# Mutating a minibinder against a Clostridium Cas5 protein

The target is a CRISPR-associated Cas5 family protein from Clostridium.

Target sequence: MKFKKIKIISEFAHFKIPYGSKIQSTYEIPPISTVIGIVKNLFYDRNYNLQNVVFGYTFEYKKKTYDIQKIYKDINLTEKALRERYNSDGYWISDVCKIEYLYKPILTIYIDIDKKFTIKEPLNLGKTDCLAKIVEIKDIEIEEKRSVATNQYTSINIGEGVIKRIACDTLYNLNKGIYDINTLLVRENSIFNSKWTISDENKGVFLWQKKEGSLYEF

Starting binder sequence: GEEKMLKEMEEVIRFYENYNLSYEDVIYLFEFIKKKYKKKNQKEYLYDIIAKYGQYPLYGLVDKVFS

Computed backbone of the complex, before any changes:
Amino acid sequence: MKFKKIKIISEFAHFKIPYGSKIQSTYEIPPISTVIGIVKNLFYDRNYNLQNVVFGYTFEYKKKTYDIQKIYKDINLTEKALRERYNSDGYWISDVCKIEYLYKPILTIYIDIDKKFTIKEPLNLGKTDCLAKIVEIKDIEIEEKRSVATNQYTSINIGEGVIKRIACDTLYNLNKGIYDINTLLVRENSIFNSKWTISDENKGVFLWQKKEGSLYEF
Amino acid sequence: GEEKMLKEMEEVIRFYENYNLSYEDVIYLFEFIKKKYKKKNQKEYLYDIIAKYGQYPLYGLVDKVFS
Repeated sequence: MKFKKIKIISEFAHFKIPYGSKIQSTYEIPPISTVIGIVKNLFYDRNYNLQNVVFGYTFEYKKKTYDIQKIYKDINLTEKALRERYNSDGYWISDVCKIEYLYKPILTIYIDIDKKFTIKEPLNLGKTDCLAKIVEIKDIEIEEKRSVATNQYTSINIGEGVIKRIACDTLYNLNKGIYDINTLLVRENSIFNSKWTISDENKGVFLWQKKEGSLYEF
Repeated sequence: GEEKMLKEMEEVIRFYENYNLSYEDVIYLFEFIKKKYKKKNQKEYLYDIIAKYGQYPLYGLVDKVFS
């Protein structure tokens, strides 16, 4: 099968986990919603009309690091609205937070799309200060062949890695096994046996199928 | 009018970037703006602001609010 390979690098990445409190934690592999959003911006398709695509991605970084930041308090409407919603001072009002960053990230996206490339700037990996650069775009082949894959999310039935709930732009009703808004249960695998191989690299990749607002193992 | 709405949309997205808001909170804030202004094209404005700040997971929340 023919895929576009898109390799993206940055000095830092931060893939916000929305349910934290005092520490802004990062997913250690970008969630599906981030990867799909990047593709939409690169192919000038921000309306999420990627209804029928097959995609996968690999991610790596050198180390996790931390920064301490002071947050400005000049955002008045949002604070007022949230105080009214919770009828209290909120947990979100800290002036200083510890932020996790992934140092020297490399994101490689594989997607079966034949649309022309329109580079939208700025590109980033999570936060505004995580500016990113595309360093490789090429056509590659992915074939049905067992091989070793590393550092990827999979469906929960594949591999032995930790189960995590990640951001996803696909919603299922309760009958389809998704209970939380815009999230999906996946397995974070450092190593697993994939049924798909990137022919040029002889490396495994897990492939998702996005089909009519739903997300499946391909 | 429209200028004030755009400032408030940007404020929500910048607040999300700087704090640990839940997706439910972001949906609430988008609904709050939607009801306050009742303007057309709010979806498109939010998309542009999300793209500007690279907050890509929020695209799906905009779709939910304006479905």

Each effect here comes from assessing a predicted interface, so structures and outcomes alike are computed, not measured.

## F15M/Y56I

F15M/Y56I is predicted to render the binder far less potent. In the starting design, F15 in helix 1 sits against target I75, T78, L82 and W92, while Y56 in helix 4 covers target T34, G37 and I38. The variant cannot be placed reliably. Losing both rings plausibly weakens both patches, though their shares can't be separated. The starting design remains the current lead.

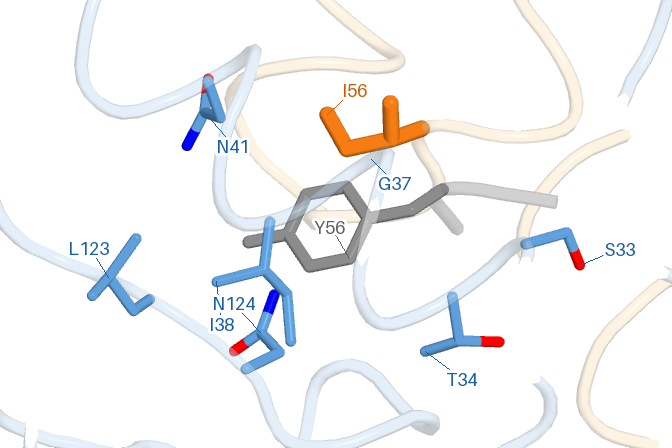
Y56I near target T34, G37 and I38, with the old side chain gray, the new one orange and target residues blue. Each close-up shows one of several predicted models, with close polar atoms joined by dashes; the text counts only contacts that most of the models share.

## E8D/Y23F

Once E8D/Y23F is in the sequence, predicted affinity is about unchanged. The shorter acid in helix 1 still reaches target L77. In helix 2, F23 keeps tyrosine's contacts with target P18 and A167 and adds I181, suggesting that this nonpolar patch has no need for a hydroxyl. Neither mutation is kept.

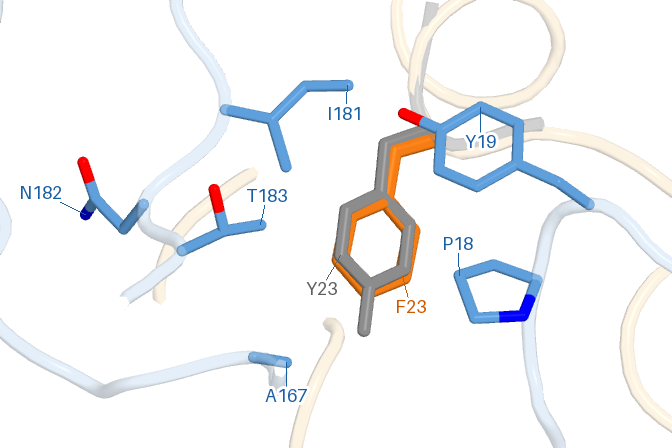
Y23F beside target P18, A167 and I181.

## G60E/D63P

The G60E/D63P variant is predicted to perform far worse than the current lead and is dropped. Binder G60 only grazes target N182, and D63 has no stable partner, yet the variant has no dependable binding mode. Proline may disrupt helix 4, or glutamate may be too bulky for the glycine's place.

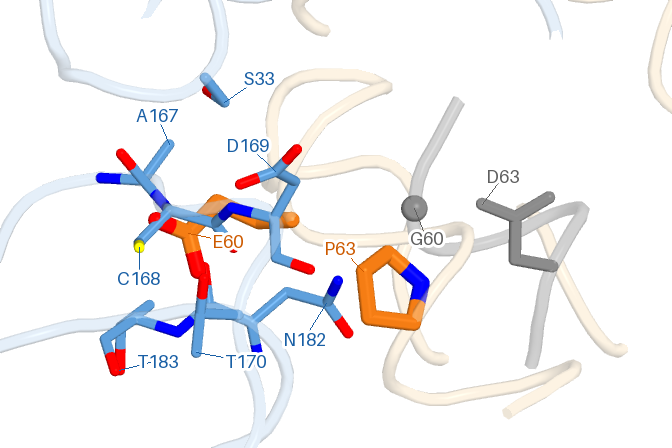
G60E/D63P laid onto the earlier pose, near target S33, D169 and N182.

## F15Y/N18L

F15Y/N18L leaves predicted potency about where it is, and the current lead stands. In helix 1, Y15 retains target I75, T78 and L82 but loses W92. L18 still touches target I71 and hydrogen bonds to Q24. That bond uses the binder's backbone, which is probably why it survives a change of side chain.

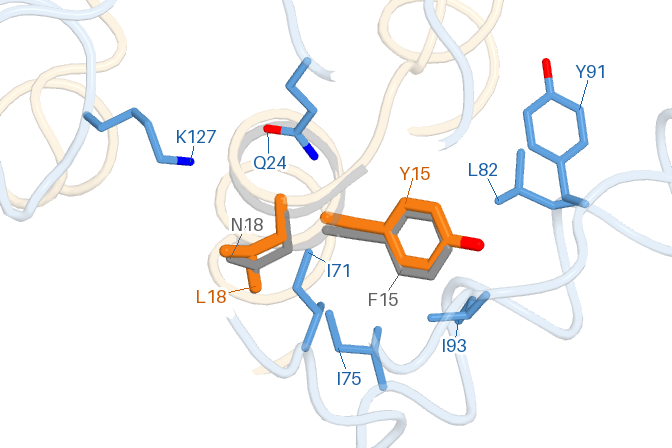
F15Y/N18L with target Q24, I71, I75 and L82.

## E17D/Y19N

With E17D/Y19N in place, affinity is expected to be higher. D17 in helix 1 keeps glutamate's hydrogen bonds to target K127 and T128 and adds one from its backbone to K16. In the following loop, N19 trades tyrosine's packing against target I71, W92 and I93 for a hydrogen bond to K73.

Elsewhere, binder Q55 and Y56 gain bonds to target T128 and N41, respectively. A richer polar network may explain the gain, but neither mutation is isolated. This variant becomes the current lead.

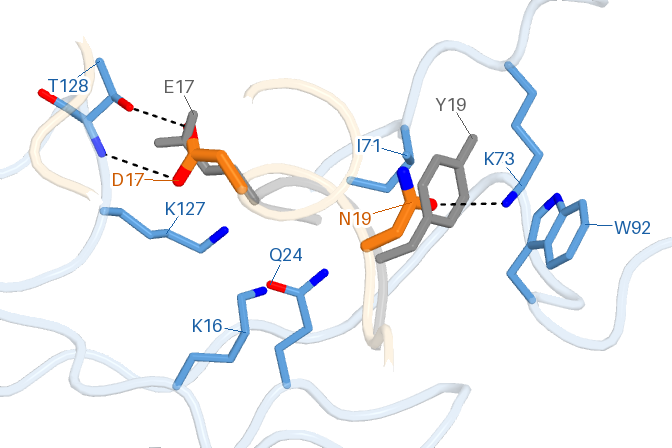
E17D/Y19N among target K16, K73, K127 and T128.

## M9L/Y28F

Against the target, M9L/Y28F is predicted to perform worse than the current lead, so it is set aside. Position 9 in helix 1 makes no lasting target contact either way, and F28 in helix 2 lies against target A81 and R85 just as tyrosine does. The newly gained bonds from binder Q55 and Y56 disappear, but the contacts at the mutated sites don't explain why.

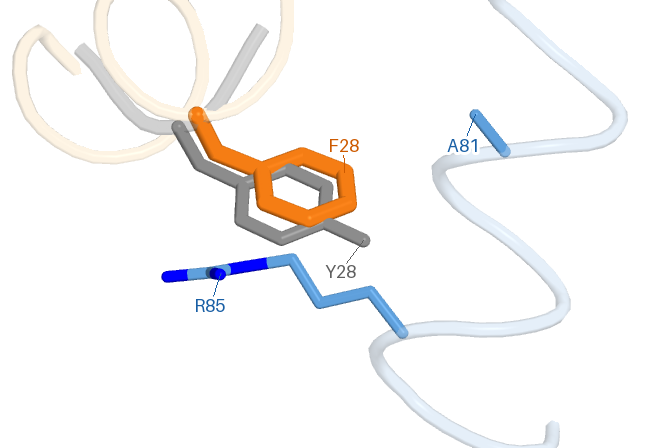
Y28F next to target A81 and R85.

## Y59K/L61Y

Y59K/L61Y renders the binder far less potent in the prediction. In helix 4, Y59 rests on target G37 and K40, and L61 brushes N182. Neither replacement holds a target contact, and the binder docks differently. Swapping a ring for a positive charge near target K40 could be unfavorable, as could the extra bulk at 61. Both are discarded.

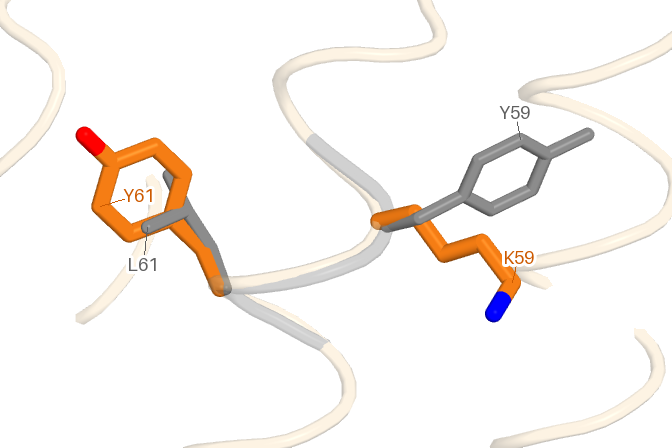
Y59K/L61Y, with the old binder laid onto the new pose.

## Y23W/A51M

Once Y23W/A51M is introduced, computed affinity is essentially unchanged. W23 keeps target P18 and A167 and also reaches I181. In helix 3, where alanine only skims target N41, M51 lies against N41 and Y44. The larger side chains seem to fit, but their added contact brings no clear benefit, and the current lead stays.

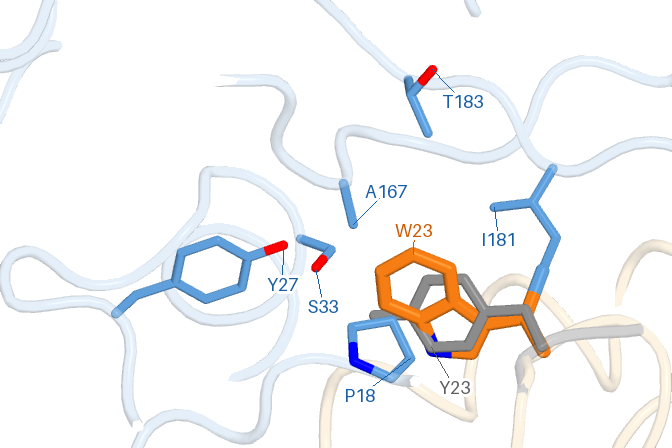
Y23W beside target P18, A167 and I181.

## Y56A/L61P

The Y56A/L61P variant is predicted to fare far worse than the current lead and is not kept. Binder Y56 nestles among target G37, I38, N41, L123 and N124, hydrogen bonding to N41 and the N124 backbone. Alanine cannot supply those side-chain interactions, and no reliable complex emerges. Proline at 61 may also distort helix 4, so the missing ring is only one candidate cause.

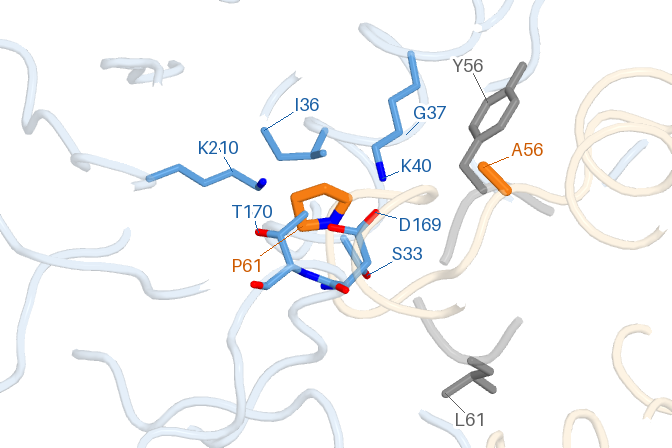
Y56A/L61P laid onto the earlier pose, near target S33, G37 and K40.

## D48N

D48N makes the binder neither more nor less potent in the prediction. This helix 3 residue exchanges a salt bridge with target R46 for a hydrogen bond to the same arginine. A neutral polar partner appears sufficient, perhaps helped by new contacts from binder A51 and Y59 to R46. The current lead keeps D48.

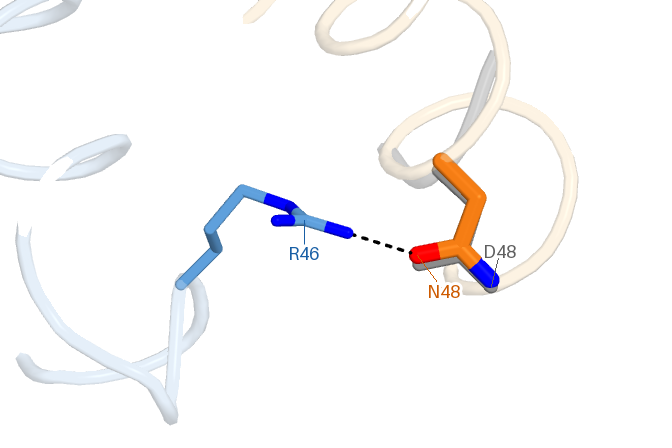
D48N facing target R46.

## Y23F/Y53L

Once Y23F/Y53L is in the sequence, predicted affinity is higher, and both mutations join the current lead. F23 holds target P18 and A167 and adds N182. In helix 3, L53 preserves tyrosine's packing and backbone hydrogen bond with target T128. Binder Y56 gains target T34, while binder Y59 and D63 lose K40. These mixed changes don't show which mutation is responsible, although Y23F makes little difference when paired with E8D.

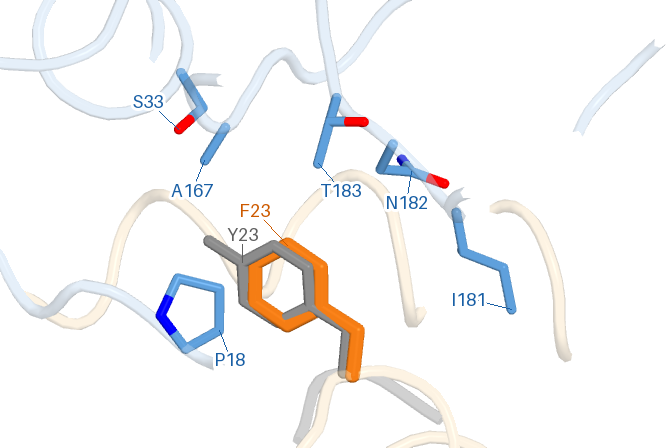
Y23F with target P18, A167 and N182.

## Y16E/D25Y

Y16E/D25Y is predicted to perform far worse than the current lead and is dropped. In helix 1, E16 replaces packing against target K16 with a salt bridge. In helix 2, D25 forms a salt bridge with target R85, hydrogen bonds to Y86 and Y91, and touches L82, whereas Y25 merely leans on Y86. Losing that carboxylate network is the likelier cause, though Y16E is not tested alone.

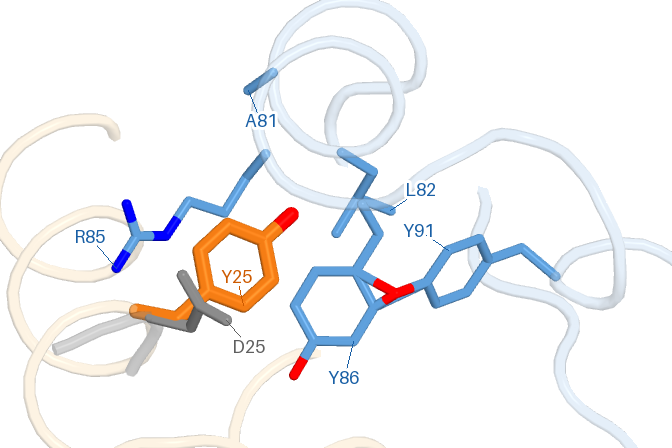
D25Y among target L82, R85, Y86 and Y91.

## L53Y

L53Y is predicted to render the binder less potent, so leucine stays. The restored tyrosine keeps the backbone bond to target T128 but loses the packing there, and binder F23 loses target P18 and N182. This single reversion shows that leucine is preferred in this background and suggests it contributes to the Y23F/Y53L gain.

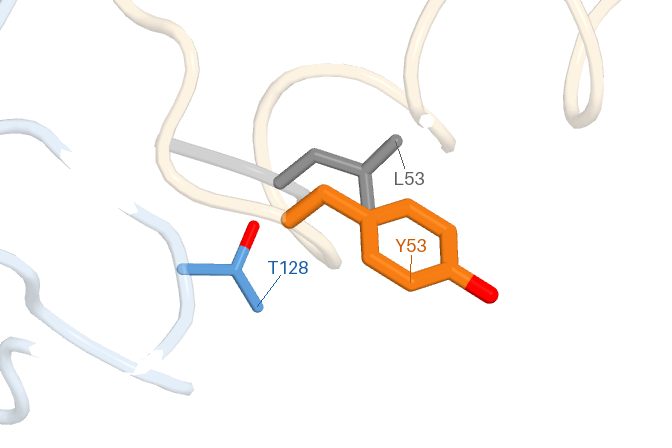
L53Y beside target T128.

## N20E/K64R

With N20E/K64R in place, expected affinity is about the same. Binder loop residue 20 gives up target G20 and a hydrogen bond to the S21 backbone, lying instead along S21, I23 and Q24. In helix 4, R64 keeps target I181 but loses lysine's hydrogen bond to N182. The changes may offset each other, and neither is carried forward.

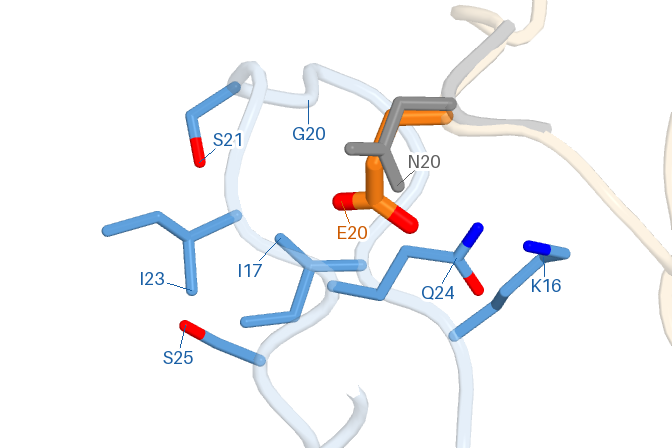
N20E near target G20, S21, I23 and Q24.

## N20K/Y47W

Against the target, N20K/Y47W is predicted to perform on par with the current lead. K20 leaves target G20 and S21 for I71. In helix 3, where Y47 has no consistent partner, W47 meets target Y44, D45 and R46. The binder shifts, however, and its helix 1 loses interactions with target K16, L77 and W92, which may cancel the gains. The pair is not kept.

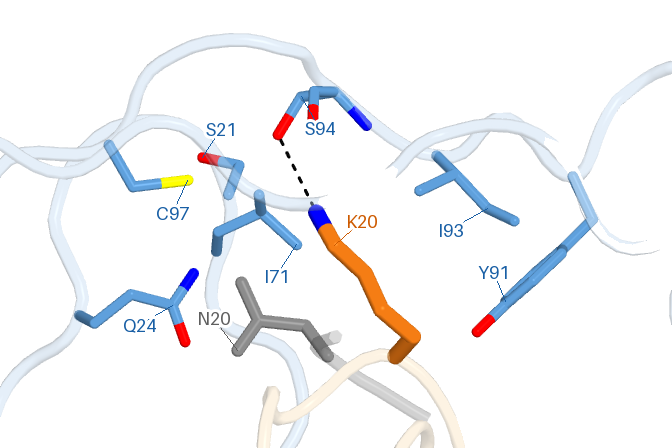
N20K near target S21, Q24 and I71.

## L53Y/P57D

L53Y/P57D renders the binder more potent in the prediction. Y53 again retains only its backbone bond to target T128. In helix 4, D57 extends proline's contact with target S33 to T34, and neighboring binder Y56 gains packing with target L123 and a hydrogen bond to N124.

Since L53Y alone is unfavorable on the same background, the credit points to P57D. Removing proline's constraint may let the start of the helix settle better. Both mutations enter the current lead.

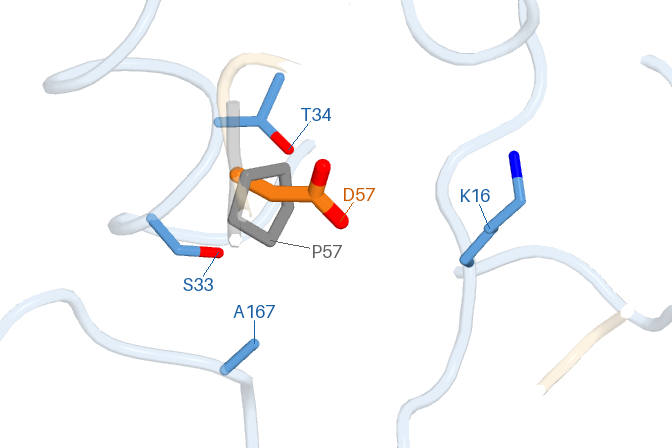
P57D beside target S33 and T34.

## F32S

Once F32S is in the sequence, predicted affinity is lower. F32 in helix 2 rests against target L77, while the small, polar serine finds no lasting partner. The binder shifts, and its E11, D17 and N18 lose hydrogen bonds to target L77, K127 and Q24, respectively. The hydrophobic contact probably helps keep helix 1 aligned too, and F32 is retained.

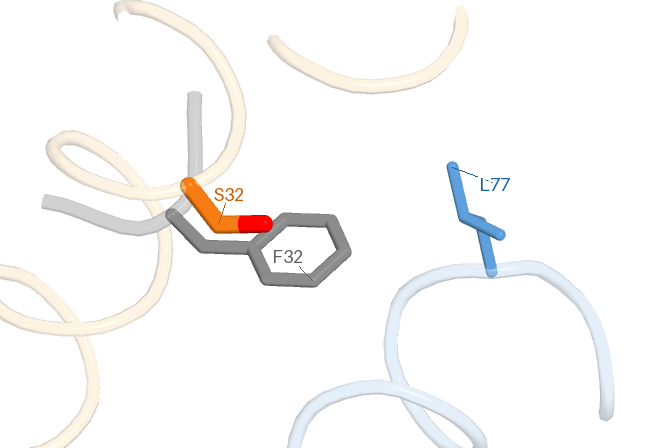
F32S next to target L77.

## A51S

The A51S variant is predicted to perform better than the current lead and replaces it. Alanine in helix 3 hardly reaches target N41, but serine's hydroxyl hydrogen bonds to it. Binder K64 also gains a bond to the backbone of target D169 while losing L171. A small polar group seems to suit the N41 amide, whereas methionine's packing, tried alongside Y23W, brings no clear gain.

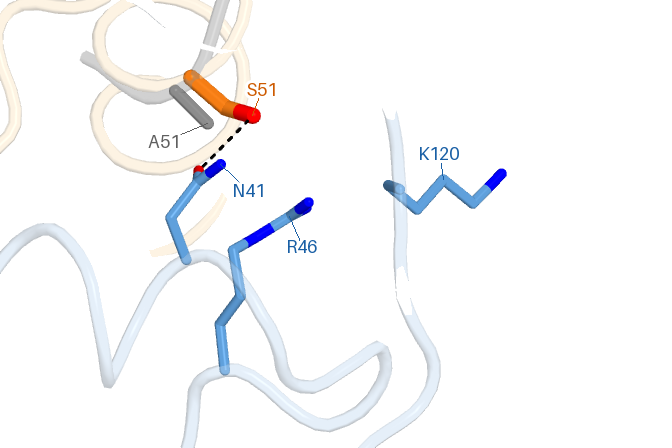
A51S with target N41 and R46.

## The resulting design and what the target wants

The best design overall carries E17D/Y19N/Y23F/A51S/P57D, with position 53 back at tyrosine. It is predicted to bind far better than the starting design, with a confidently modelled interface.

Final binder sequence: GEEKMLKEMEEVIRFYDNNNLSFEDVIYLFEFIKKKYKKKNQKEYLYDIISKYGQYDLYGLVDKVFS

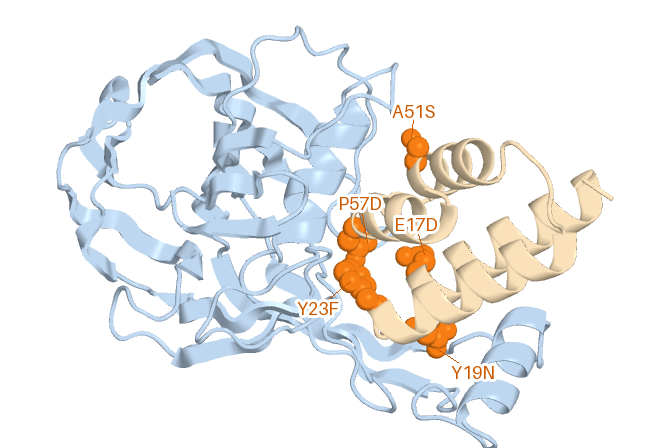
The whole final complex, with the target pale blue, the binder pale orange and side chains that differ from the start as orange spheres.

The predictions favor hydrophobic side chains at binder 15, 29 and 32 against the target helix spanning L77 to L82, next to an aspartate at 25 that engages target R85, Y86 and Y91. In helix 4, they favor tyrosines at 56 and 59, which combine packing with hydrogen bonds around target G37, N41 and N124. Binder position 23 accepts each aromatic ring tried near target A167.

Around these anchors, the predictions favor short polar residues: D17 by target K127 and T128, introduced together with N19, S51 by target N41, and D57 by target S33 and T34. Binder positions 20 and 48 appear tolerant of changes in charge.

They disfavor serine at 32 and, on the evidence of paired mutations only, prolines at 61 or 63, a bulky ring at 25, and loss of the rings at 15, 56 or 59. Larger side chains that simply touch more of the target bring no dependable gain in predicted affinity.